Target, a DUF4166 domain-containing protein from Actinomycetes: MTYTVLSLRRAWSGLVPPAPEEVVGDLRASFVAPLRTVAPRGLGLIGLPRWYGKRFRREGASVTGVNLLRSPGHSTGGSTGELVETLPMQVQLGVSLADDLPALVVTYPKESPRPWPWVRDELRVLPDGTILGMTFVDLPGLRRTGGTPFLLTRT

Starting design, a 69-residue minibinder: DDELYEIFKGFSPETLAFIAEQLLSVVEDEDDGDELKEKLKKFIDDVLKGSKDREENVKELIELAKEIQ

Predicted complex (target, then binder):
């Protein structure tokens, strides 16, 4: 594993988004060091305890999705059994807050629990096919501080 | 500034801690960011312990965000 927070941020502007249909299915999330221990706690604080990843589905002409949680007491790792859907997502092509270049953008309906209406993920594809996500807090003074990286891989 | 304060004061301690963790990830690989990293780690710990009141937490987080810019 050669990915670090810095190396992923440096790579960001050179990457292109996946087509929406390319993310359809279940994608398992992971973090790079040192985020590996901190980021799961942060997500647990705001409604994603035991976060597994994201599930994207085709709905008519568009793609939507949900977040996936592992069930308590079930530790099969990598398995899609015992996954709980939560936090519906809106998915669309857009432009990155970091560089104004194309990204696949994930947002949350304004009716979502706080702070999710201000949470924004952006997705692009790394050379090895792994999806790089960057999480932003879309508020004045925060949206330009850079994204927090996470990785998505097909299960 | 005033807009951010109004939004933040509606956030739970857990949400303020989450935002601070996002800021921490921004400075994590900075060569000379050690002092700011420690401030953010202390802020997160203090907020989750409930050792400061809500108004102090909100003002402190806004100041930390300004330091990163």
């Amino acid at each position: 594993m050669t990915y670090t927070v810095l190396s992923l941020r440096r790579a960001w502007s050179g990457l292109v988004p996946p087509a929406p249909e390319e993310v359809v299915g279940d994608l398992r999330a992971s973090f790079v060091a040192p985020l590996r221990t901190v980021a799961p706690r942060g997500l647990g604080l705001i409604g994603l305890p035991r976060w597994y990843g994201k599930r994207f589905r085709r709905e008519g002409a568009s793609v939507t999705g949900v977040n996936l949680l592992r069930s308590p007491g079930h530790s099969t790792g990598g398995s899609t059994g015992e996954l709980v859907e939560t936090l519906p997502m809106q998915v669309q092509l857009g432009v990155s807050l970091a560089d104004d270049l194309p990204a696949l953008v994930v947002t949350y309906p304004k009716e979502s629990p706080r702070p999710w209406p201000w949470v924004r993920d952006e997705l692009r594809v790394l050379p090895d096919g792994t999806i790089l996500g960057m999480t932003f807090v879309d508020l004045p003074g925060l949206r330009r501080t850079g994204g927090t990286p996470f990785l998505l891989t097909r299960t | 500034d005033d807009e951010l304060y109004e939004i933040f004061k509606g956030f739970s301690p857990e949400t303020l801690a989450f935002i601070a963790e996002q800021l921490l990830s921004v400075v994590e690989d900075e060569d000379d960011g050690d002092e700011l990293k420690e401030k953010l780690k202390k802020f997160i710990d203090d907020v989750l312990k409930g050792s400061k009141d809500r108004e102090e937490n909100v003002k402190e987080l806004i100041e930390l965000a300004k330091e990163i810019q």

The site combines a nonpolar patch on the target (Pro115, Trp118, Leu139 and Leu142) with a helical stretch from Pro34 to Ile46 and a more polar edge around Arg9 and Thr148. The binder's first helix lies against the patch, and its second runs along the helical stretch toward that edge. All structures and binding effects here are computed, and none comes from experiment. Each change is made to the binder, starting from the best design so far.

Is Asp29Glu likely to improve, impair or maintain binding?

Result: It is predicted to maintain it. In the loop after helix 2, Asp29 touches target Leu6 and hydrogen-bonds to its backbone. The longer Glu trades that bond for a salt bridge with target Arg9, apparently an even exchange. The starting design stays.

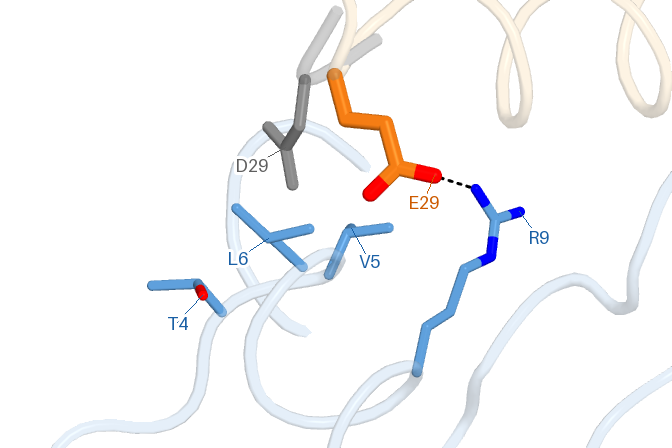
Asp29Glu, with the old side chain gray, the new one orange, and target residues including Leu6 and Arg9 blue. Dashes in these pictures mark polar contacts in a single prediction; the text follows the consensus of the predictions, so the two can differ.

What does Glu3Phe do to the binder's affinity for the target?

Result: It sharply lowers predicted affinity. Glu3, in helix 1, only grazes target Pro140, yet with Phe the binder can no longer be placed reliably. So slight a contact does not explain the loss, and the change is dropped.

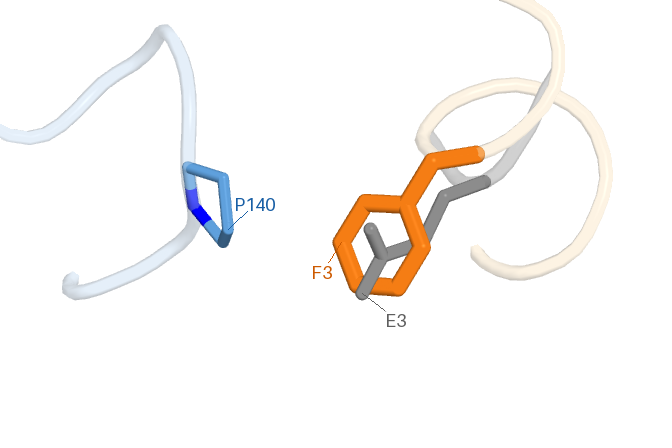
Glu3Phe beside target Pro140.

Up, down or flat: binding after Phe8His/Ile19Thr?

Result: Far down, by prediction. Phe8 in helix 1 and Ile19 in helix 2 both rest on target Leu142, and the altered binder has no dependable modelled position. More polar side chains probably suit this greasy spot poorly, though neither change can be blamed alone. Both are discarded.

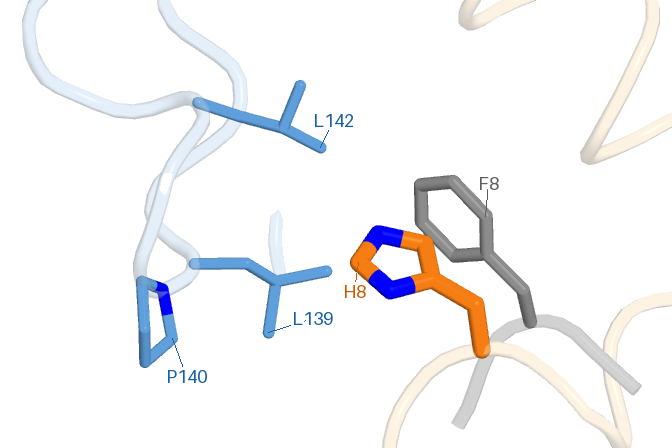
Phe8His near target Leu139, Pro140 and Leu142.

Would you expect Gly10Trp/Val26Trp to improve, impair or maintain binding?

Result: It is predicted to impair it severely and is not kept. In helix 1, the backbone of Gly10 hydrogen-bonds to target Arg114, which Trp10 merely brushes. In helix 2, Trp26 retains valine's contact with target Thr145 and adds Arg9 and Gly146. Binder Leu4 and Phe11 lose contacts on the nonpolar patch, suggesting that the added bulk shifts the binder.

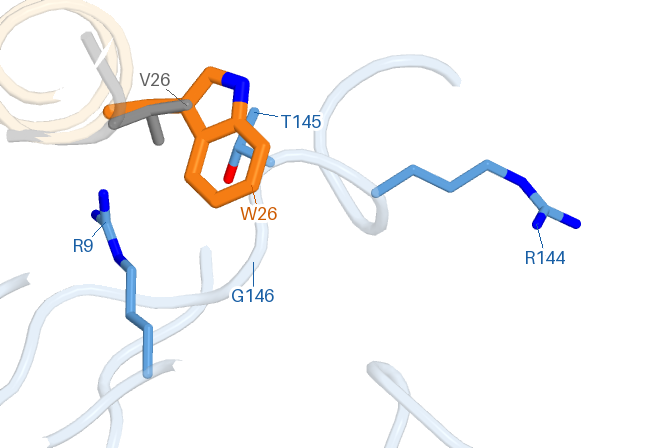
Val26Trp with target Arg9, Thr145 and Gly146.

How does Leu4Met/Gln22Tyr affect affinity?

Result: It lowers computed affinity, so both changes are set aside. Leu4 in helix 1 sits against target Leu139, whereas Met only skims Pro140. In helix 2, Gln22 hydrogen-bonds to target Thr148, while the larger Tyr bonds to Thr145 instead. Binder Ser25 also loses a hydrogen bond to target Arg9. Either change could be responsible.

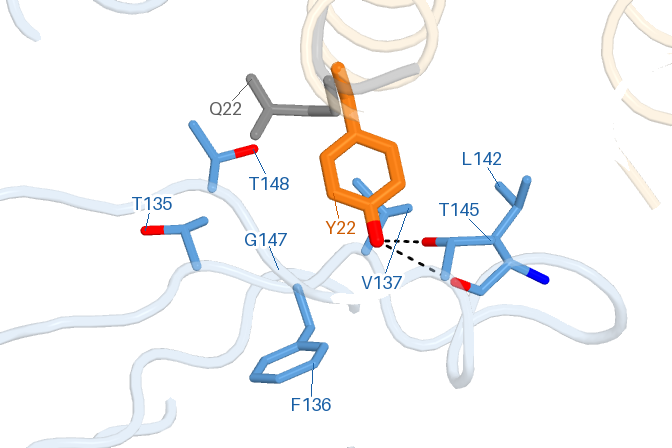
Gln22Tyr among target Phe136, Val137, Thr145 and Thr148.

Is binding up, down or flat after Asp45Ser?

Result: Up, in the prediction, and Ser45 is carried forward. Neither residue at this helix 3 position makes lasting contact with the target. Elsewhere, binder Val26 gains a backbone hydrogen bond to target Arg9, while binder Phe18 and Glu21 loosen their hold on target Gly42. These shifts do not readily explain the gain.

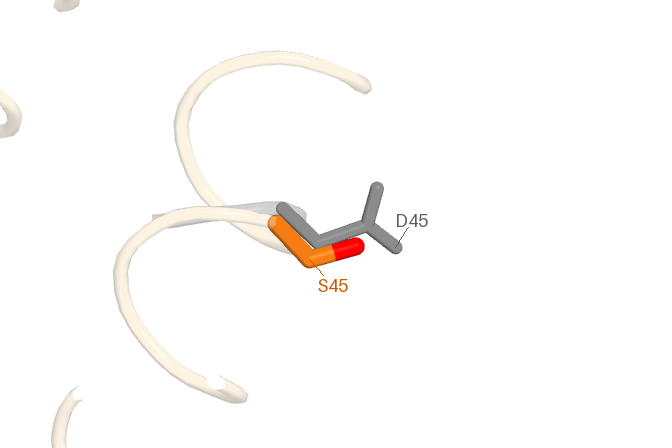
Asp45Ser, with no target residue near enough to show.

Should Glu21Asp/Leu23Phe improve, impair or maintain binding?

Result: It is expected to impair it, and this helix 2 pair is dropped. Glu21 now scarcely reaches the target, whereas Asp forms a salt bridge with target Arg41 and bonds to the Gly42 backbone. However, Phe23 keeps only target Leu142, where Leu23 also met Thr145, and binder Phe11 and Ile19 lose contacts on the patch. Lost packing may outweigh the new polar bonds.

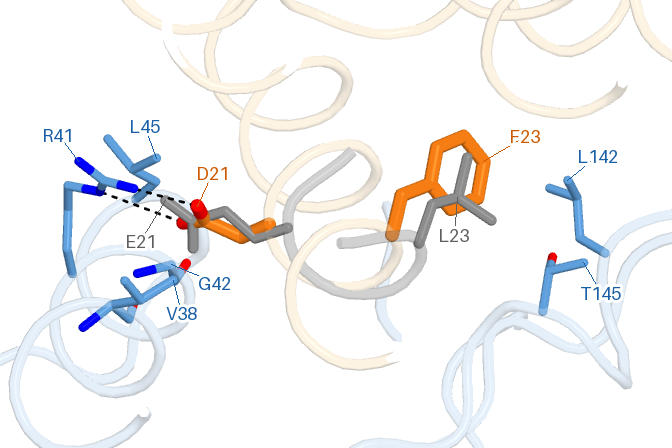
Glu21Asp/Leu23Phe with target Arg41, Gly42, Leu142 and Thr145.

What happens to affinity with Glu3Tyr/Glu21Asp?

Result: Predicted affinity falls, and neither change stays. Tyr3 settles against target Pro140, which Glu3 only grazed, and Asp21 again pairs with target Arg41, but binder Ser25 loses a hydrogen bond to target Arg9. Both designs with Asp21 fare worse, as do both with an aromatic residue at position 3, so the cause remains open.

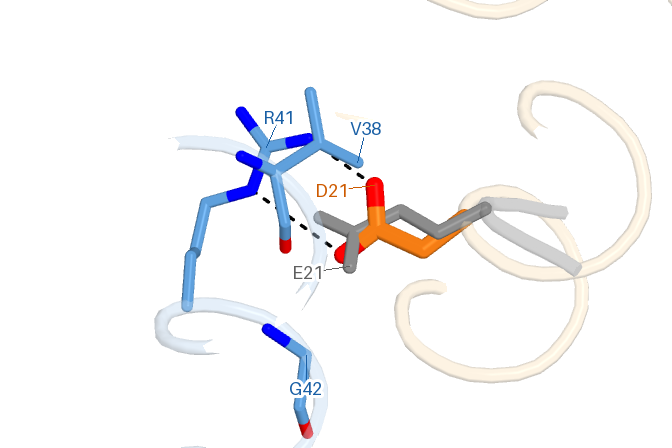
Glu21Asp facing target Val38, Arg41 and Gly42.

Up, down or flat: binding after Ser25Ile?

Result: Down, as modelled, so Ser25 stays. This helix 2 residue hydrogen-bonds to target Arg9 and Thr148. Ile lies against target Leu35 and Thr148 but has no hydroxyl, and binder Val26 and Glu28 lose their links to target Arg9 and Pro34. In this setting, the new packing seems not to repay those losses.

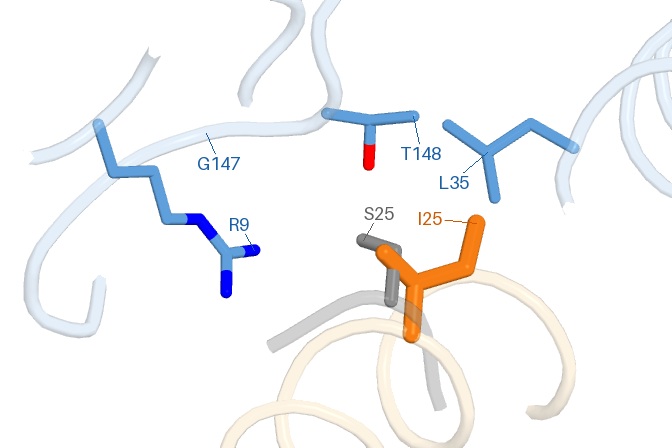
Ser25Ile beside target Arg9, Leu35 and Thr148.

Is Gln22Leu/Ile68Leu likely to improve, impair or maintain binding?

Result: It is predicted to impair it greatly and is discarded. Leu22 touches target Thr148 but cannot hydrogen-bond to it as Gln does. In helix 4, Ile68 leans on target Thr145, while Leu68 finds no stable partner. Both losses may contribute.

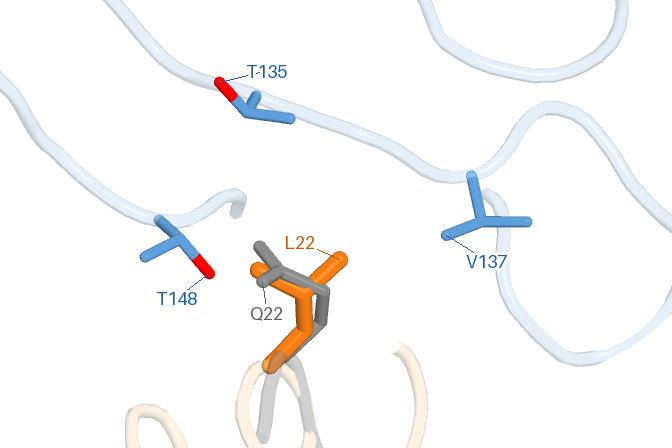
Gln22Leu with target Thr135, Val137 and Thr148.

What does Gln22Glu/Asp29Glu do to affinity?

Result: It lowers predicted affinity steeply, and the pair is dropped. Glu22 preserves glutamine's contacts with target Val137 and Thr148, and Glu29 adds a salt bridge to target Arg9, although binder Ile19, Val26 and Glu28 lose contacts. Since Asp29Glu alone was neutral earlier, suspicion falls on Glu22, whose charge may be costly to bury.

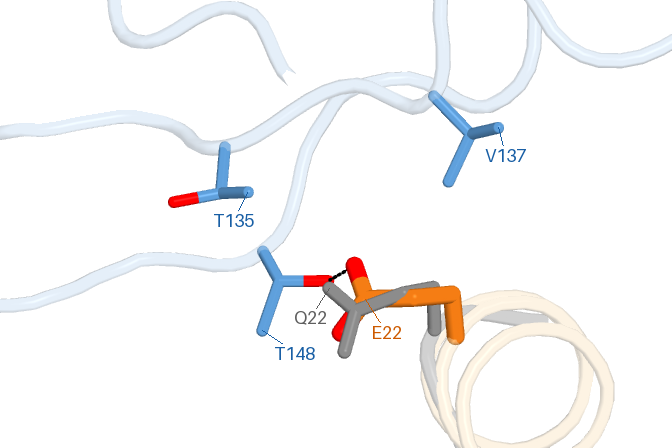
Gln22Glu with target Thr135, Val137 and Thr148.

Does binding go up, go down or stay flat with Glu21Ile/Asp29Glu?

Result: Up, by computation, making this the best design so far. Ile21 rests against target Val38, which Glu21 hardly reached, plausibly a better match for that nonpolar side chain. Asp29 touched only target Leu6, while Glu29 also meets Val5 and bonds to the Leu6 backbone. Glu29 sits differently than before, so the credit cannot go to Ile21 alone.

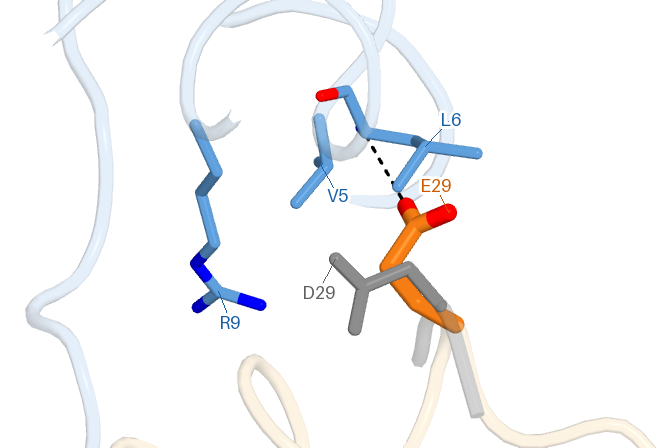
Asp29Glu near target Val5, Leu6 and Arg9.

Would you expect Phe18Met/Ile21Tyr to improve, impair or maintain binding?

Result: It is predicted to impair it badly and is not kept. In helix 2, Met18 retains phenylalanine's contacts with target Gly42 and Ile46 and adds Pro115. Tyr21 spreads beyond target Val38 to Arg41, Gly42 and Leu45. The contacts do not explain the drop, a reminder that touching more need not mean fitting better.

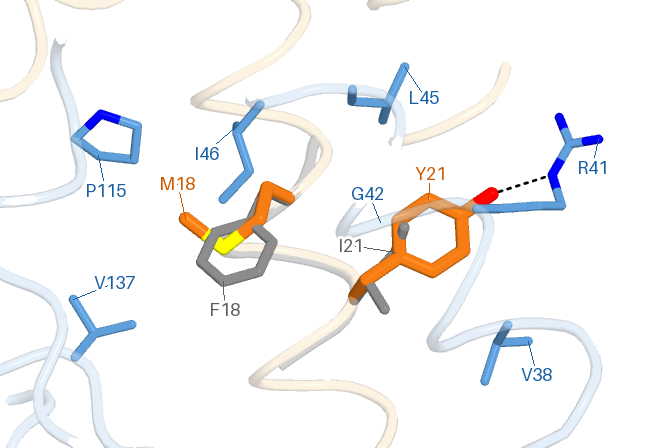
Phe18Met/Ile21Tyr with target Val38, Arg41, Gly42, Leu45, Ile46 and Pro115.

How does Phe8Tyr/Leu48Glu affect affinity?

Result: It lowers modelled affinity, so both changes are set aside. Tyr8 only brushes target Leu142, where Phe8 was seated, and binder Leu4 and Phe11 lose contacts nearby. In helix 3, Glu48 replaces a faint touch on target Leu45 with a salt bridge to Arg41. One possibility is that a hydroxyl on the nonpolar patch costs more than the bridge returns.

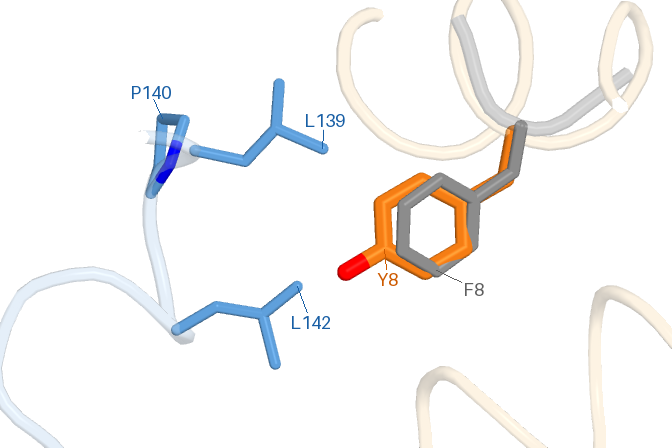
Phe8Tyr near target Leu139, Pro140 and Leu142.

Up, down or flat: binding after Ser25Ile/Glu28Met?

Result: Up, in the prediction, and both changes are carried forward. Ile25 gives up serine's hydrogen bonds but nestles against target Leu35, Val38 and Thr148. At the end of helix 2, Met28 meets target Leu35 where Glu28 met Pro34. Ser25Ile alone was unfavorable earlier, so it may need nonpolar neighbors such as binder Ile21 and Met28 to form a continuous face.

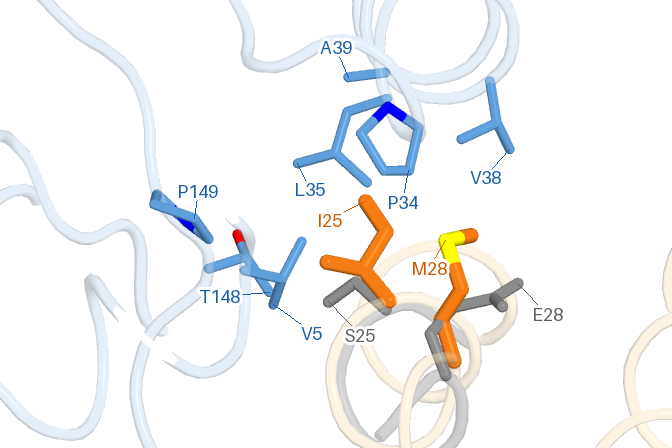
Ser25Ile/Glu28Met with target Pro34, Leu35, Val38 and Thr148.

Should Thr15Val/Ala65Val improve, impair or maintain binding?

Result: It is expected to maintain it. Val15 in helix 2 touches target Pro115 just as Thr does. Val65 in helix 4 sits on target Gly141 and Leu142, which Ala scarcely reaches. Gains and losses elsewhere may offset this, and the best design so far is unchanged.

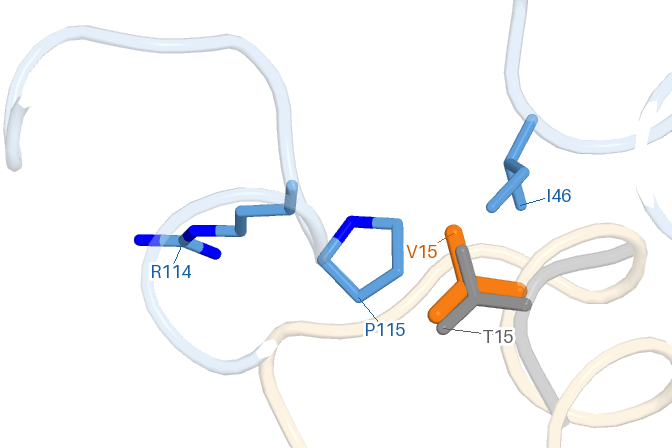
Thr15Val beside target Ile46, Arg114 and Pro115.

What does Lys59Arg do to affinity?

Result: Nothing meaningful; predicted affinity holds steady. Neither side chain at this helix 4 position engages the target consistently, and both are positively charged, which probably explains the indifference. Lys59 stays.

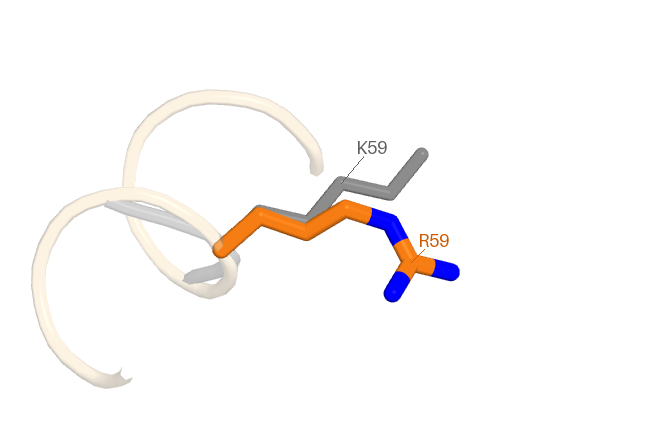
Lys59Arg, with no target residue near enough to show.

Is binding up, down or flat after Ile19Leu/Gln22His?

Result: Flat, as computed, and the pair is not adopted. Leu19 lies on target Val137 where Ile19 lay on Leu142. His22 preserves glutamine's hydrogen bond to target Thr148 and adds one to the Gly146 backbone, while binder Glu29 loses contacts. Histidine may be tolerated because it supplies the Thr148 bond without a negative charge.

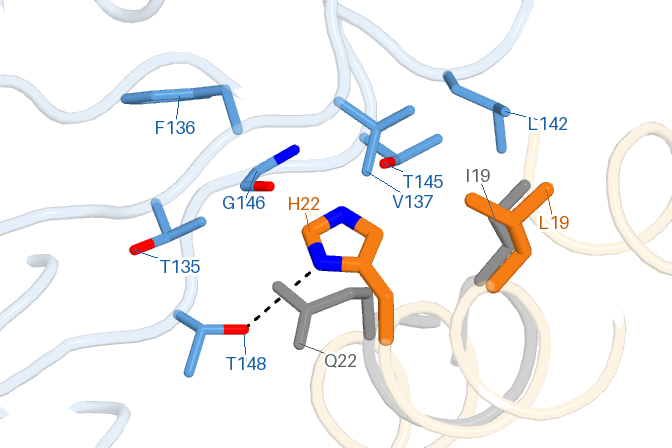
Ile19Leu/Gln22His with target Val137, Leu142, Gly146 and Thr148.

The best design overall carries Glu21Ile/Ser25Ile/Glu28Met/Asp29Glu/Asp45Ser. It is predicted to bind far better than the starting design, and its interface is modelled with confidence.

Final design: DDELYEIFKGFSPETLAFIAIQLLIVVMEEDDGDELKEKLKKFISDVLKGSKDREENVKELIELAKEIQ

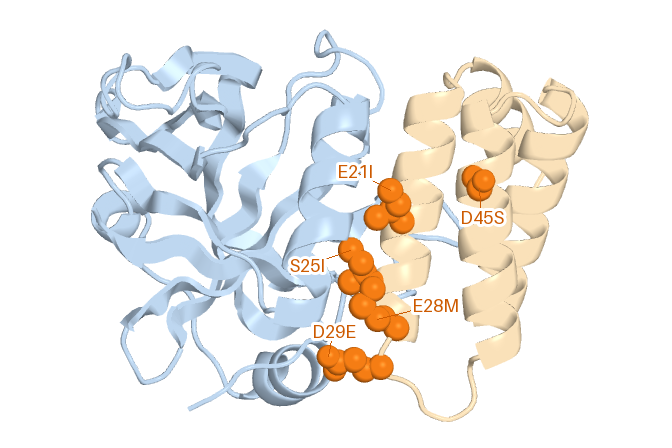
The final complex, with the target pale blue, the binder pale orange and side chains that differ from the start as orange spheres.

The predictions favor a binder that covers two nonpolar areas. Binder Leu4, Ile7, Phe8, Phe11, Ile19 and Leu23 cover the patch formed by target Pro115, Trp118, Leu139 and Leu142. Along the target's helical stretch, binder Phe18 meets Gly42 and Ile46, while binder Ile21, Ile25 and Met28 together cover Leu35 and Val38. Polar bonds appear useful in particular places: an uncharged Gln or His at binder position 22 for target Thr148, and binder Glu29 for the backbone of target Val5 and Leu6. Ser is favored over Asp at binder position 45, though it lies off the interface.

The predictions argue against Phe at binder position 3 and against Ile25 without its nonpolar neighbors. More tentatively, since these changes came in pairs, they disfavor polar groups at positions 8 and 19, Trp at 10 and 26, Met18 with Tyr21, and Leu, Tyr or Glu at 22. New salt bridges to target Arg9 or Arg41 never accompany an improvement, so the predictions give little reason to trade nonpolar packing for them.